The target is ornithine aminotransferase from Pentapetalae: MHKLSLDISQFYRSAQLGQELRHHLLKIQQQYPNYIREVQGRGLFNAVELNSKNLCPISAYDICLQLKERVLAKPTHDTIIRLTPPLSISLDELQEASKALSDVLEHDLPKMQKAKPEHVSPTSSNICDRCIE

The starting antibody Fv, numbered sequentially along each chain, is: VH: EVQLQESGPSLVKPSQTLSLTCSVTGDSVTFGSWSWIRKFPGNKLEYMGYINYSGKTDYHPSLKSRISITRDTSKNQYYLQLNSVTTEDTATYYCARRPLDYWGQGTSVTVSS VL: DIVLTQSPATLSVTPGDSVSLSCRASQSVLNNLHWYQQKSHESPRLLIKYAKYLQSGIPSRFSGSGSGTDFTLSINSVETEDFGMYFCQQSFDDPYTFGGGTKLEIK

This is the structural model for those sequences.
Amino acid sequence: MHKLSLDISQFYRSAQLGQELRHHLLKIQQQYPNYIREVQGRGLFNAVELNSKNLCPISAYDICLQLKERVLAKPTHDTIIRLTPPLSISLDELQEASKALSDVLEHDLPKMQKAKPEHVSPTSSNICDRCIE
Amino acid sequence: EVQLQESGPSLVKPSQTLSLTCSVTGDSVTFGSWSWIRKFPGNKLEYMGYINYSGKTDYHPSLKSRISITRDTSKNQYYLQLNSVTTEDTATYYCARRPLDYWGQGTSVTVSS
Amino acid sequence: DIVLTQSPATLSVTPGDSVSLSCRASQSVLNNLHWYQQKSHESPRLLIKYAKYLQSGIPSRFSGSGSGTDFTLSINSVETEDFGMYFCQQSFDDPYTFGGGTKLEIK
């Protein structure tokens, strides 16, 4: 009996859960193509590239804060959300993360944009790079 | 294929409660957000509110004191309750999935003595 | 409330014509503007979301443009099945609101 059978089982679980996560992320991109430019990843390592022009002034960091503890997500730069759940994640937890992201994009993001439209100061120091052009 | 269908009474008396059901197939009410919209005589559309995947609700401010949106995840249904109706609540009521990409057929409700 | 003003109120055309329908918002909605078609005795059908993104299953003769306060729905070569009501809707600010509609009718 080879020890490879245990490693193979963990590999198939990671691939299955990752495929489920990516399926949900692609559905979210289809629903919100103005906010999500690209979904990338393999296994449980997935990333969502945001369309920063349409999110201005909201960054990936702001979205991750709105997601709170419900989603194992980290911002990379201002435009990328990494979704790297542990191998121990349950299907229910994975679905909850997807549902939370969809809810933030649908309901919270416009409110965040309204609440954060900085009154332009006499200087342009408060203008986000991604919003120019 | 996502389908939504409204059901409930077509006639309600003033001061009573209007109760409607939306039955959903092809998707789960535990994902995304689920809305009620009404169309008044004269083609005016009003967004009434929604219930999201976690059961959180948000309502049109003018309705907040008398509207309730709830769900039953085991039946894959969500509900509208509108209390203390008047003749001005006469409308066609629609359930719809956010971002309003799938709508029910609509149910005509008349509020009359 | 954000008011959406649609113009013209009625547009009479012959099948094969190309048309544009206008929606103007009382304040910026960024790109949070959506277009619906509603025919007699039917529910609304989503055509365009977020100003310019064509909904799955909608013919490519429909397109959307604009941002901020001025938005346009375009129909290239109108077909007989396109006659009916067209509504815009904003999802930027509470309460969400709809325009008064444009009736597209046969000339």

Every structure and outcome here is computed, and none has been confirmed by experiment.

VH Y53 hydrogen-bonds to the target's R70 and rests against K99, A100 and D103, while VL N31 hydrogen-bonds to the target's N54. Would VH Y53→T with VL N31→R disrupt binding? Yes, the prediction is severe disruption, with no reliable placement of the antibody. Threonine may be too short to cover what the ring covered, or arginine too long for its site. This step cannot separate the two, and the starting sequence remains the working design.

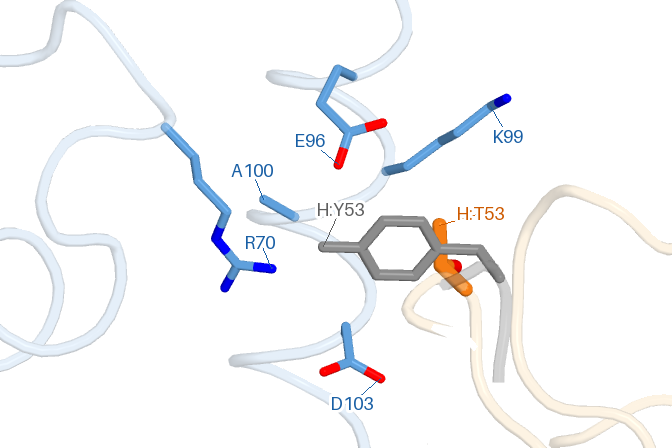
VH Y53→T, overlaid on the earlier pose near the target's R70, K99, A100 and D103, with the old side chain gray, the new one orange and target residues blue. Each close-up shows one of several predicted models, with close polar atoms joined by dashes; the text counts only contacts that most of the models share.

VH D58 makes no lasting contact, and VL F92 lies against the target's P110 and K114. How does VH D58→S with VL F92→G look for binding? Very poor: predicted binding deteriorates sharply, and the pair is dropped. No trustworthy complex emerges. The likelier cause is glycine, which leaves nothing to cover the proline ring and the lysine's hydrocarbon stem.

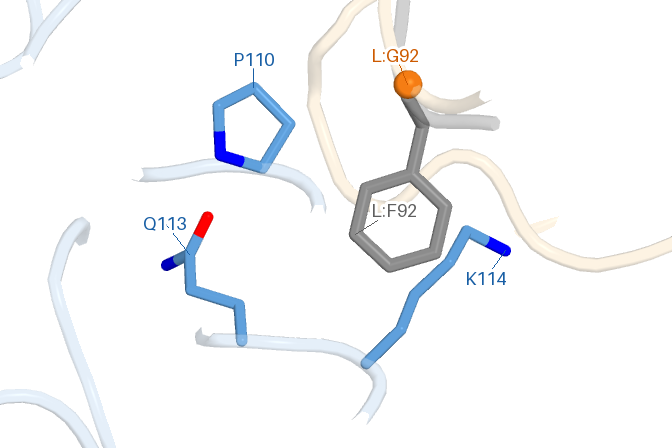
VL F92→G beside the target's P110, Q113 and K114.

VH N52 hydrogen-bonds to the target's D103, VL K52 has no regular partner, and VL F92 covers P110 and K114. Do VH N52→S, VL K52→N and VL F92→L damage binding? They don't; modelled binding is about stable, and the working design stays as it is. Leucine keeps both of the phenylalanine's contacts, suggesting that nonpolar bulk is enough there. Neither new residue at 52 engages the target. Elsewhere, VL Y53 gains a hydrogen bond to N51, VH F31 loses H24, and VH Y53 loses R70 and A100.

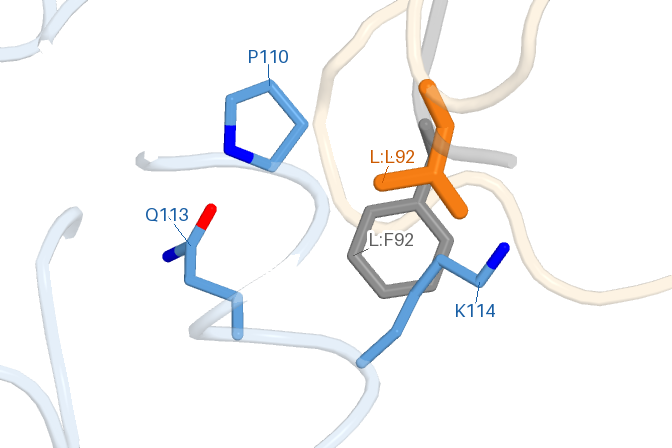
VL F92→L beside the target's P110, Q113 and K114.

What happens to binding with VH Y53→L, VL S56→G and VL D93→L? The tyrosine spans the target's R70, K99, A100 and D103, the serine has no consistent contact, and the aspartate forms a salt bridge with K114. Binding likely goes far down, so none is kept. The antibody's position becomes uncertain. Leucine can supply neither the tyrosine's flat ring and hydroxyl nor the aspartate's charge, and either loss could matter.

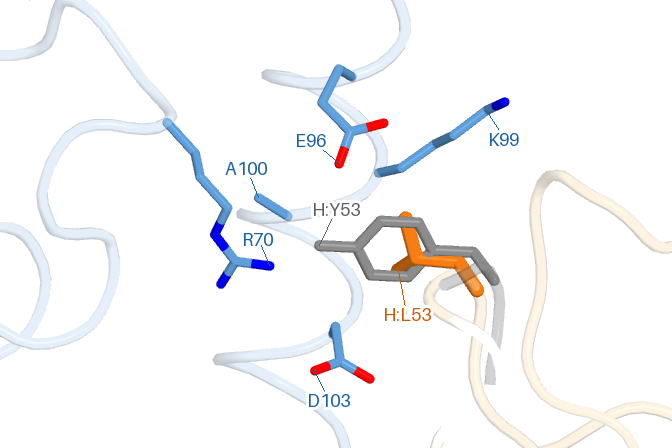
VH Y53→L, overlaid on the earlier pose near the target's R70, K99, A100 and D103.

VH S54 has no lasting hold on the target, while VL D94 forms a salt bridge with its K111. Is binding diminished by VH S54→R with VL D94→E? No; it is predicted to be enhanced, and this variant becomes the working design. Glutamate preserves the salt bridge, and the new arginine lies against the target's R70. Two nearby positive charges would ordinarily repel, but arginines can stack their flat ends, which may offset the cost. Either replacement could be behind the gain.

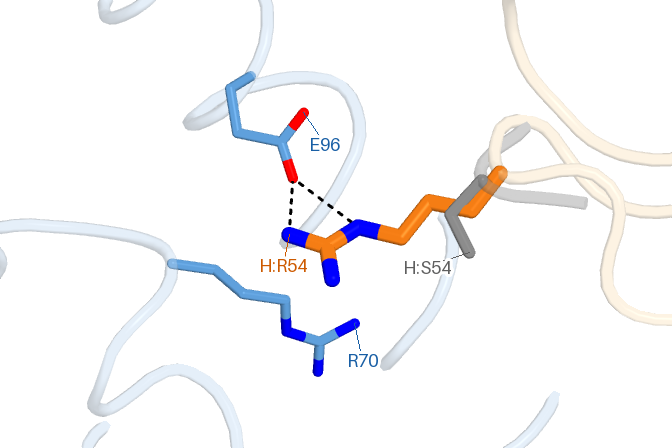
VH S54→R near the target's R70 and E96.

VH T30 hydrogen-bonds through its backbone to the target's K99, and VL Y53 sits against P33 and N34. Would VH T30→W with VL Y53→M disrupt binding? Yes, the computed loss is large, and both are discarded. With no dependable structure, we can only infer that tryptophan crowds the approach to K99, or that flexible methionine suits the proline less well than a ring does.

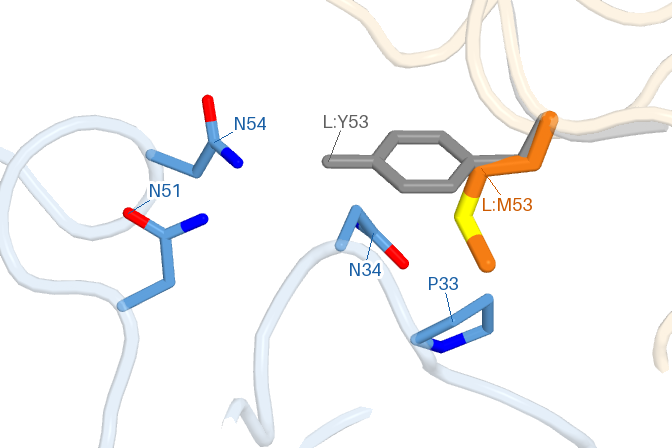
VL Y53→M, overlaid on the earlier pose near the target's P33, N34, N51 and N54.

How does VH N52→Q with VH D101→H look, given that the asparagine hydrogen-bonds to the target's D103 and the aspartate only grazes Q31? Unremarkable, with predicted binding about unchanged, so neither is adopted. The longer glutamine keeps the D103 bond and also reaches H107, while histidine finds no partner. Since serine was also tolerated at VH 52, this bond seems dispensable.

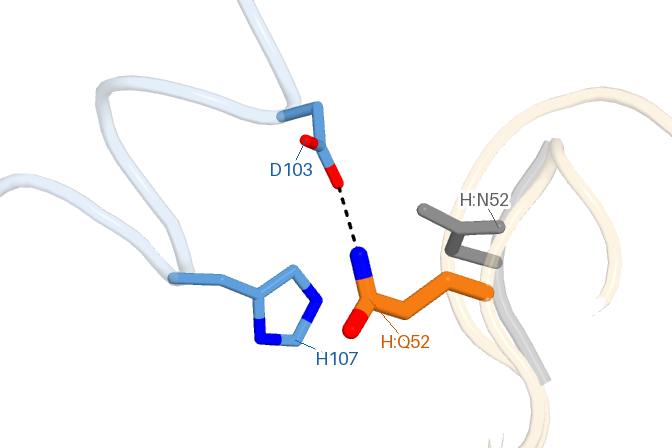
VH N52→Q beside the target's D103 and H107.

VH R54 lies against the target's R70, and VL F92 against P110 and K114. VL K49, a framework residue, touches P33 and hydrogen-bonds to the backbone of Q30. Do VH R54→Y, VL K49→F and VL F92→Y damage binding? They do; predicted binding suffers badly, and the working design stands. No convincing arrangement is found. Phenylalanine cannot donate the lysine's hydrogen bond, which is one plausible cause, but the two new tyrosines may also fit poorly.

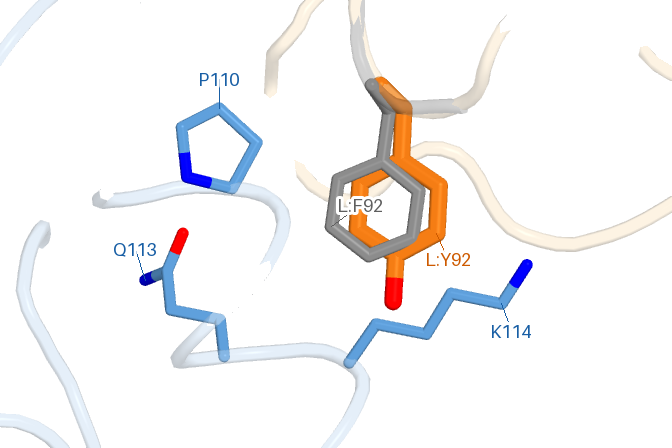
VL F92→Y, overlaid on the earlier pose near the target's P110, Q113 and K114.

VL Y50 and VL Y53 together cover a target loop, the first touching Y32, N34 and Y35, the second P33 and N34. What happens to binding with VL Y50→I and VL Y53→D? It likely falls a long way, and the pair is set aside. The complex can no longer be modelled with confidence. This loop probably favors broad aromatic faces, which neither a branched isoleucine nor a small, charged aspartate provides.

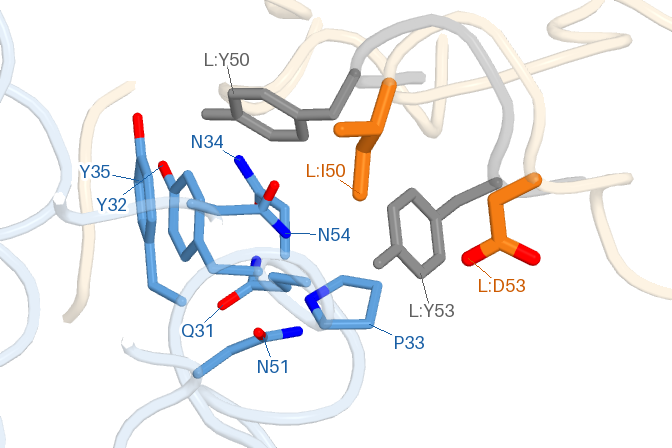
VL Y50→I and VL Y53→D at the target's Y32, P33, N34 and Y35.

In the working design, VH F31 touches the target's I28 and K99, and VL N31 hydrogen-bonds to N54. Is binding diminished by VH F31→W with VL N31→Q? No; modelled binding is enhanced, and both are carried forward. Tryptophan spreads across H24, Q95, S98 and K99, while glutamine rests on N54 and bonds to its backbone. The larger ring and the longer amide may each fill space better, apparently outweighing the loss of VH R98's contact with H107 and VL N32's hydrogen bond to Y35.

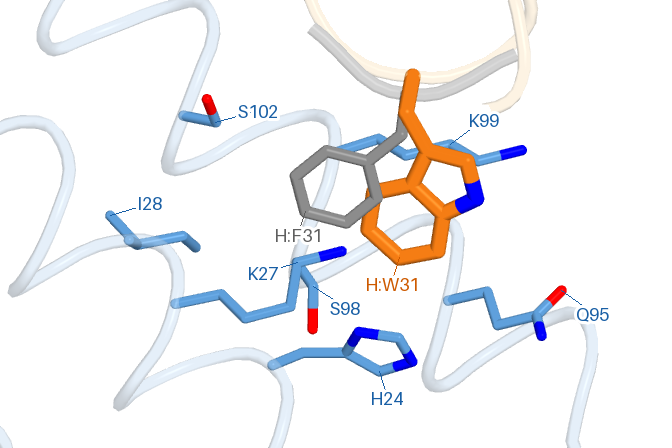
VH F31→W among the target's H24, I28, Q95, S98 and K99.

Would VH T30→Q, VH P99→K and VL F92→K disrupt binding? The threonine's backbone bonds to the target's K99, the proline brushes Q31 and E106, and the phenylalanine covers P110 and K114. Yes, binding is expected to be heavily disrupted, and all three are rejected. No credible complex forms in the model. Lysine at VL 92 would put a positive charge beside K114, and removing the proline could loosen the third VH loop, though neither effect is isolated.

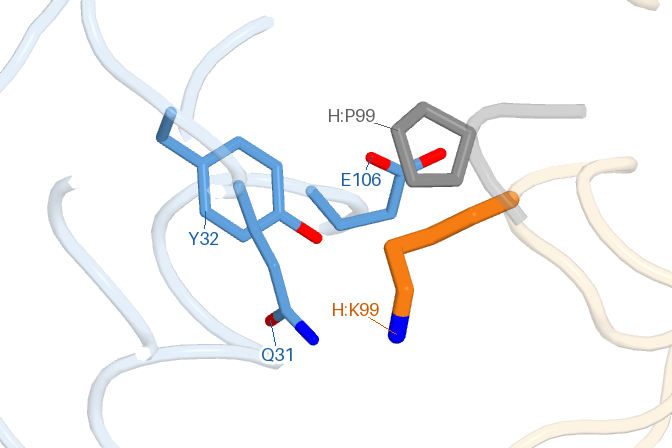
VH P99→K near the target's Q31, Y32 and E106.

VL Q31 lies on the target's N54 and bonds to its backbone, while VL N32 only skims Y35 and P110. How does VL Q31→V with VL N32→G look for binding? Poor; predicted binding deteriorates, and the working design is retained. Valine scarcely reaches N54, glycine makes no lasting contact, and nearby VL Y50 loses touch with Y35. The two amides probably provide reach and hydrogen bonding that these shorter residues lack.

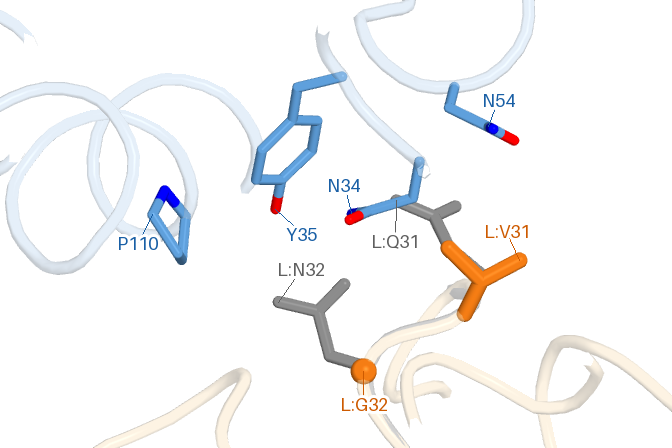
VL Q31→V and VL N32→G near the target's N34, Y35, N54 and P110.

VH S33 hydrogen-bonds to the target's H107, VH P99 lightly touches Q31 and E106, and VL Y96 just reaches E106 and H107. Do VH S33→T, VH P99→Q and VL Y96→I damage binding? They do; computed binding suffers, so they are left behind. Yet threonine keeps the H107 bond and presses against that residue, glutamine settles on Q31 and Y32, and VL N32 regains its bond to Y35. Only isoleucine is out of contact. These contacts do not explain the decline, though losing the proline's rigidity might.

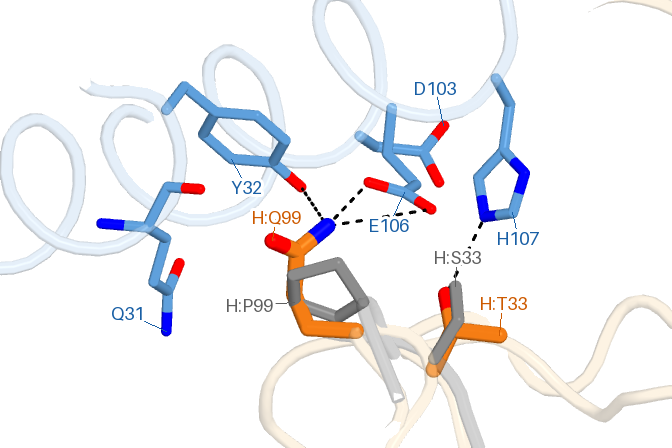
VH P99→Q and VH S33→T near the target's Q31, Y32, D103, E106 and H107.

What happens to binding with VH W34→R, VH K56→S and VL Y96→L? Neither VH residue has a regular target contact, and the tyrosine only grazes the target's E106 and H107. Binding likely goes up, and this becomes the working design. None of the new residues holds the target directly. Instead, VH P99 now rests on Q31 and Y32, and VH T30 trades its backbone bond to K99 for a side-chain one. The benefit is presumably indirect, perhaps a shift in the loops, and cannot be assigned to one replacement.

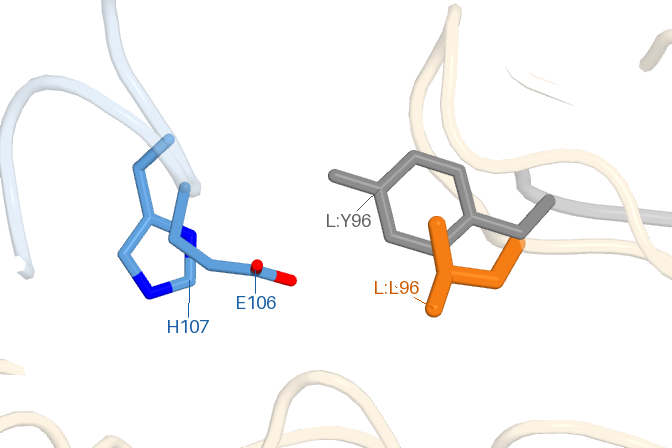
VL Y96→L near the target's E106 and H107.

VH Y53 now lies across the target's E96, K99, A100 and D103, and VL Y53 against P33 and N34. Is binding diminished by VH Y53→E with VL Y53→D? Yes, greatly diminished in the prediction, and neither is kept. The antibody has no well-defined position on the target. Both rings are gone, and the glutamate would sit near the acidic E96 and D103, where repulsion is likely.

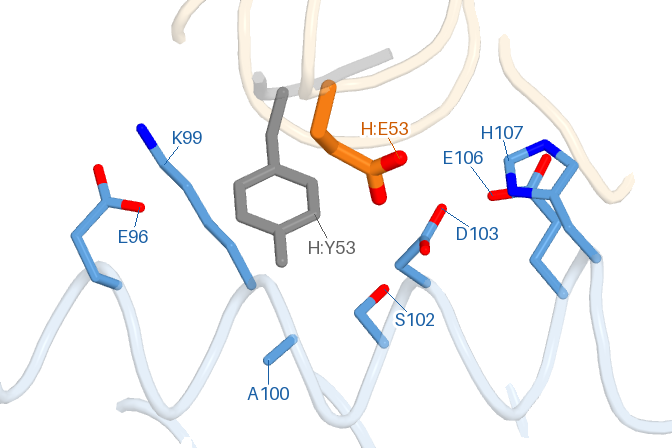
VH Y53→E near the target's E96, K99, A100 and D103.

The best design overall carries VH F31→W, W34→R, S54→R and K56→S, with VL N31→Q, D94→E and Y96→L. Its interface is modelled with confidence, and its predicted binding is far better than at the start. Its sequence is: VH: EVQLQESGPSLVKPSQTLSLTCSVTGDSVTWGSRSWIRKFPGNKLEYMGYINYRGSTDYHPSLKSRISITRDTSKNQYYLQLNSVTTEDTATYYCARRPLDYWGQGTSVTVSS VL: DIVLTQSPATLSVTPGDSVSLSCRASQSVLQNLHWYQQKSHESPRLLIKYAKYLQSGIPSRFSGSGSGTDFTLSINSVETEDFGMYFCQQSFDEPLTFGGGTKLEIK

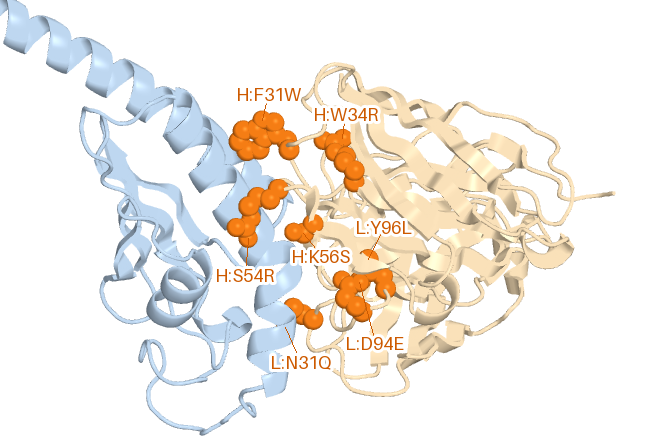
The whole final complex, with the target pale blue, the binder pale orange and the side chains that differ from the start as orange spheres.

So what does this target want? The predictions favor broad rings on two surfaces. Along the target's helices, VH W31 covers H24, Q95, S98 and K99, and VH Y53 covers E96, K99, A100 and D103. On the target's Y32–Y35 loop, VL Y50 and VL Y53 do the same job. VL 92 appears to need nonpolar bulk against P110 and K114, with either phenylalanine or leucine serving.

Around these, the favored design places acidic VL D93 by K114 and basic VH R98 by E106. Hydrogen bonds run from VH T30 to K99, VH S33 and Y50 to H107, VL K49 to Q30, VL Q31 to N54 and VL N32 to Y35. VH P99 fits against Q31 and Y32, while VH 52 tolerates several polar side chains. VH R54 and VL E94 arrived with a predicted gain but hold no steady contact in the final model, so they are less certain anchors.

The predictions discourage giving up either Y53 or VL Y50, putting glycine or lysine at VL 92, shortening VL 31 and 32 together, and replacing VH T30 or P99. Each of these was tried alongside other changes, so they are warnings about combinations, with the share of any single residue still uncertain.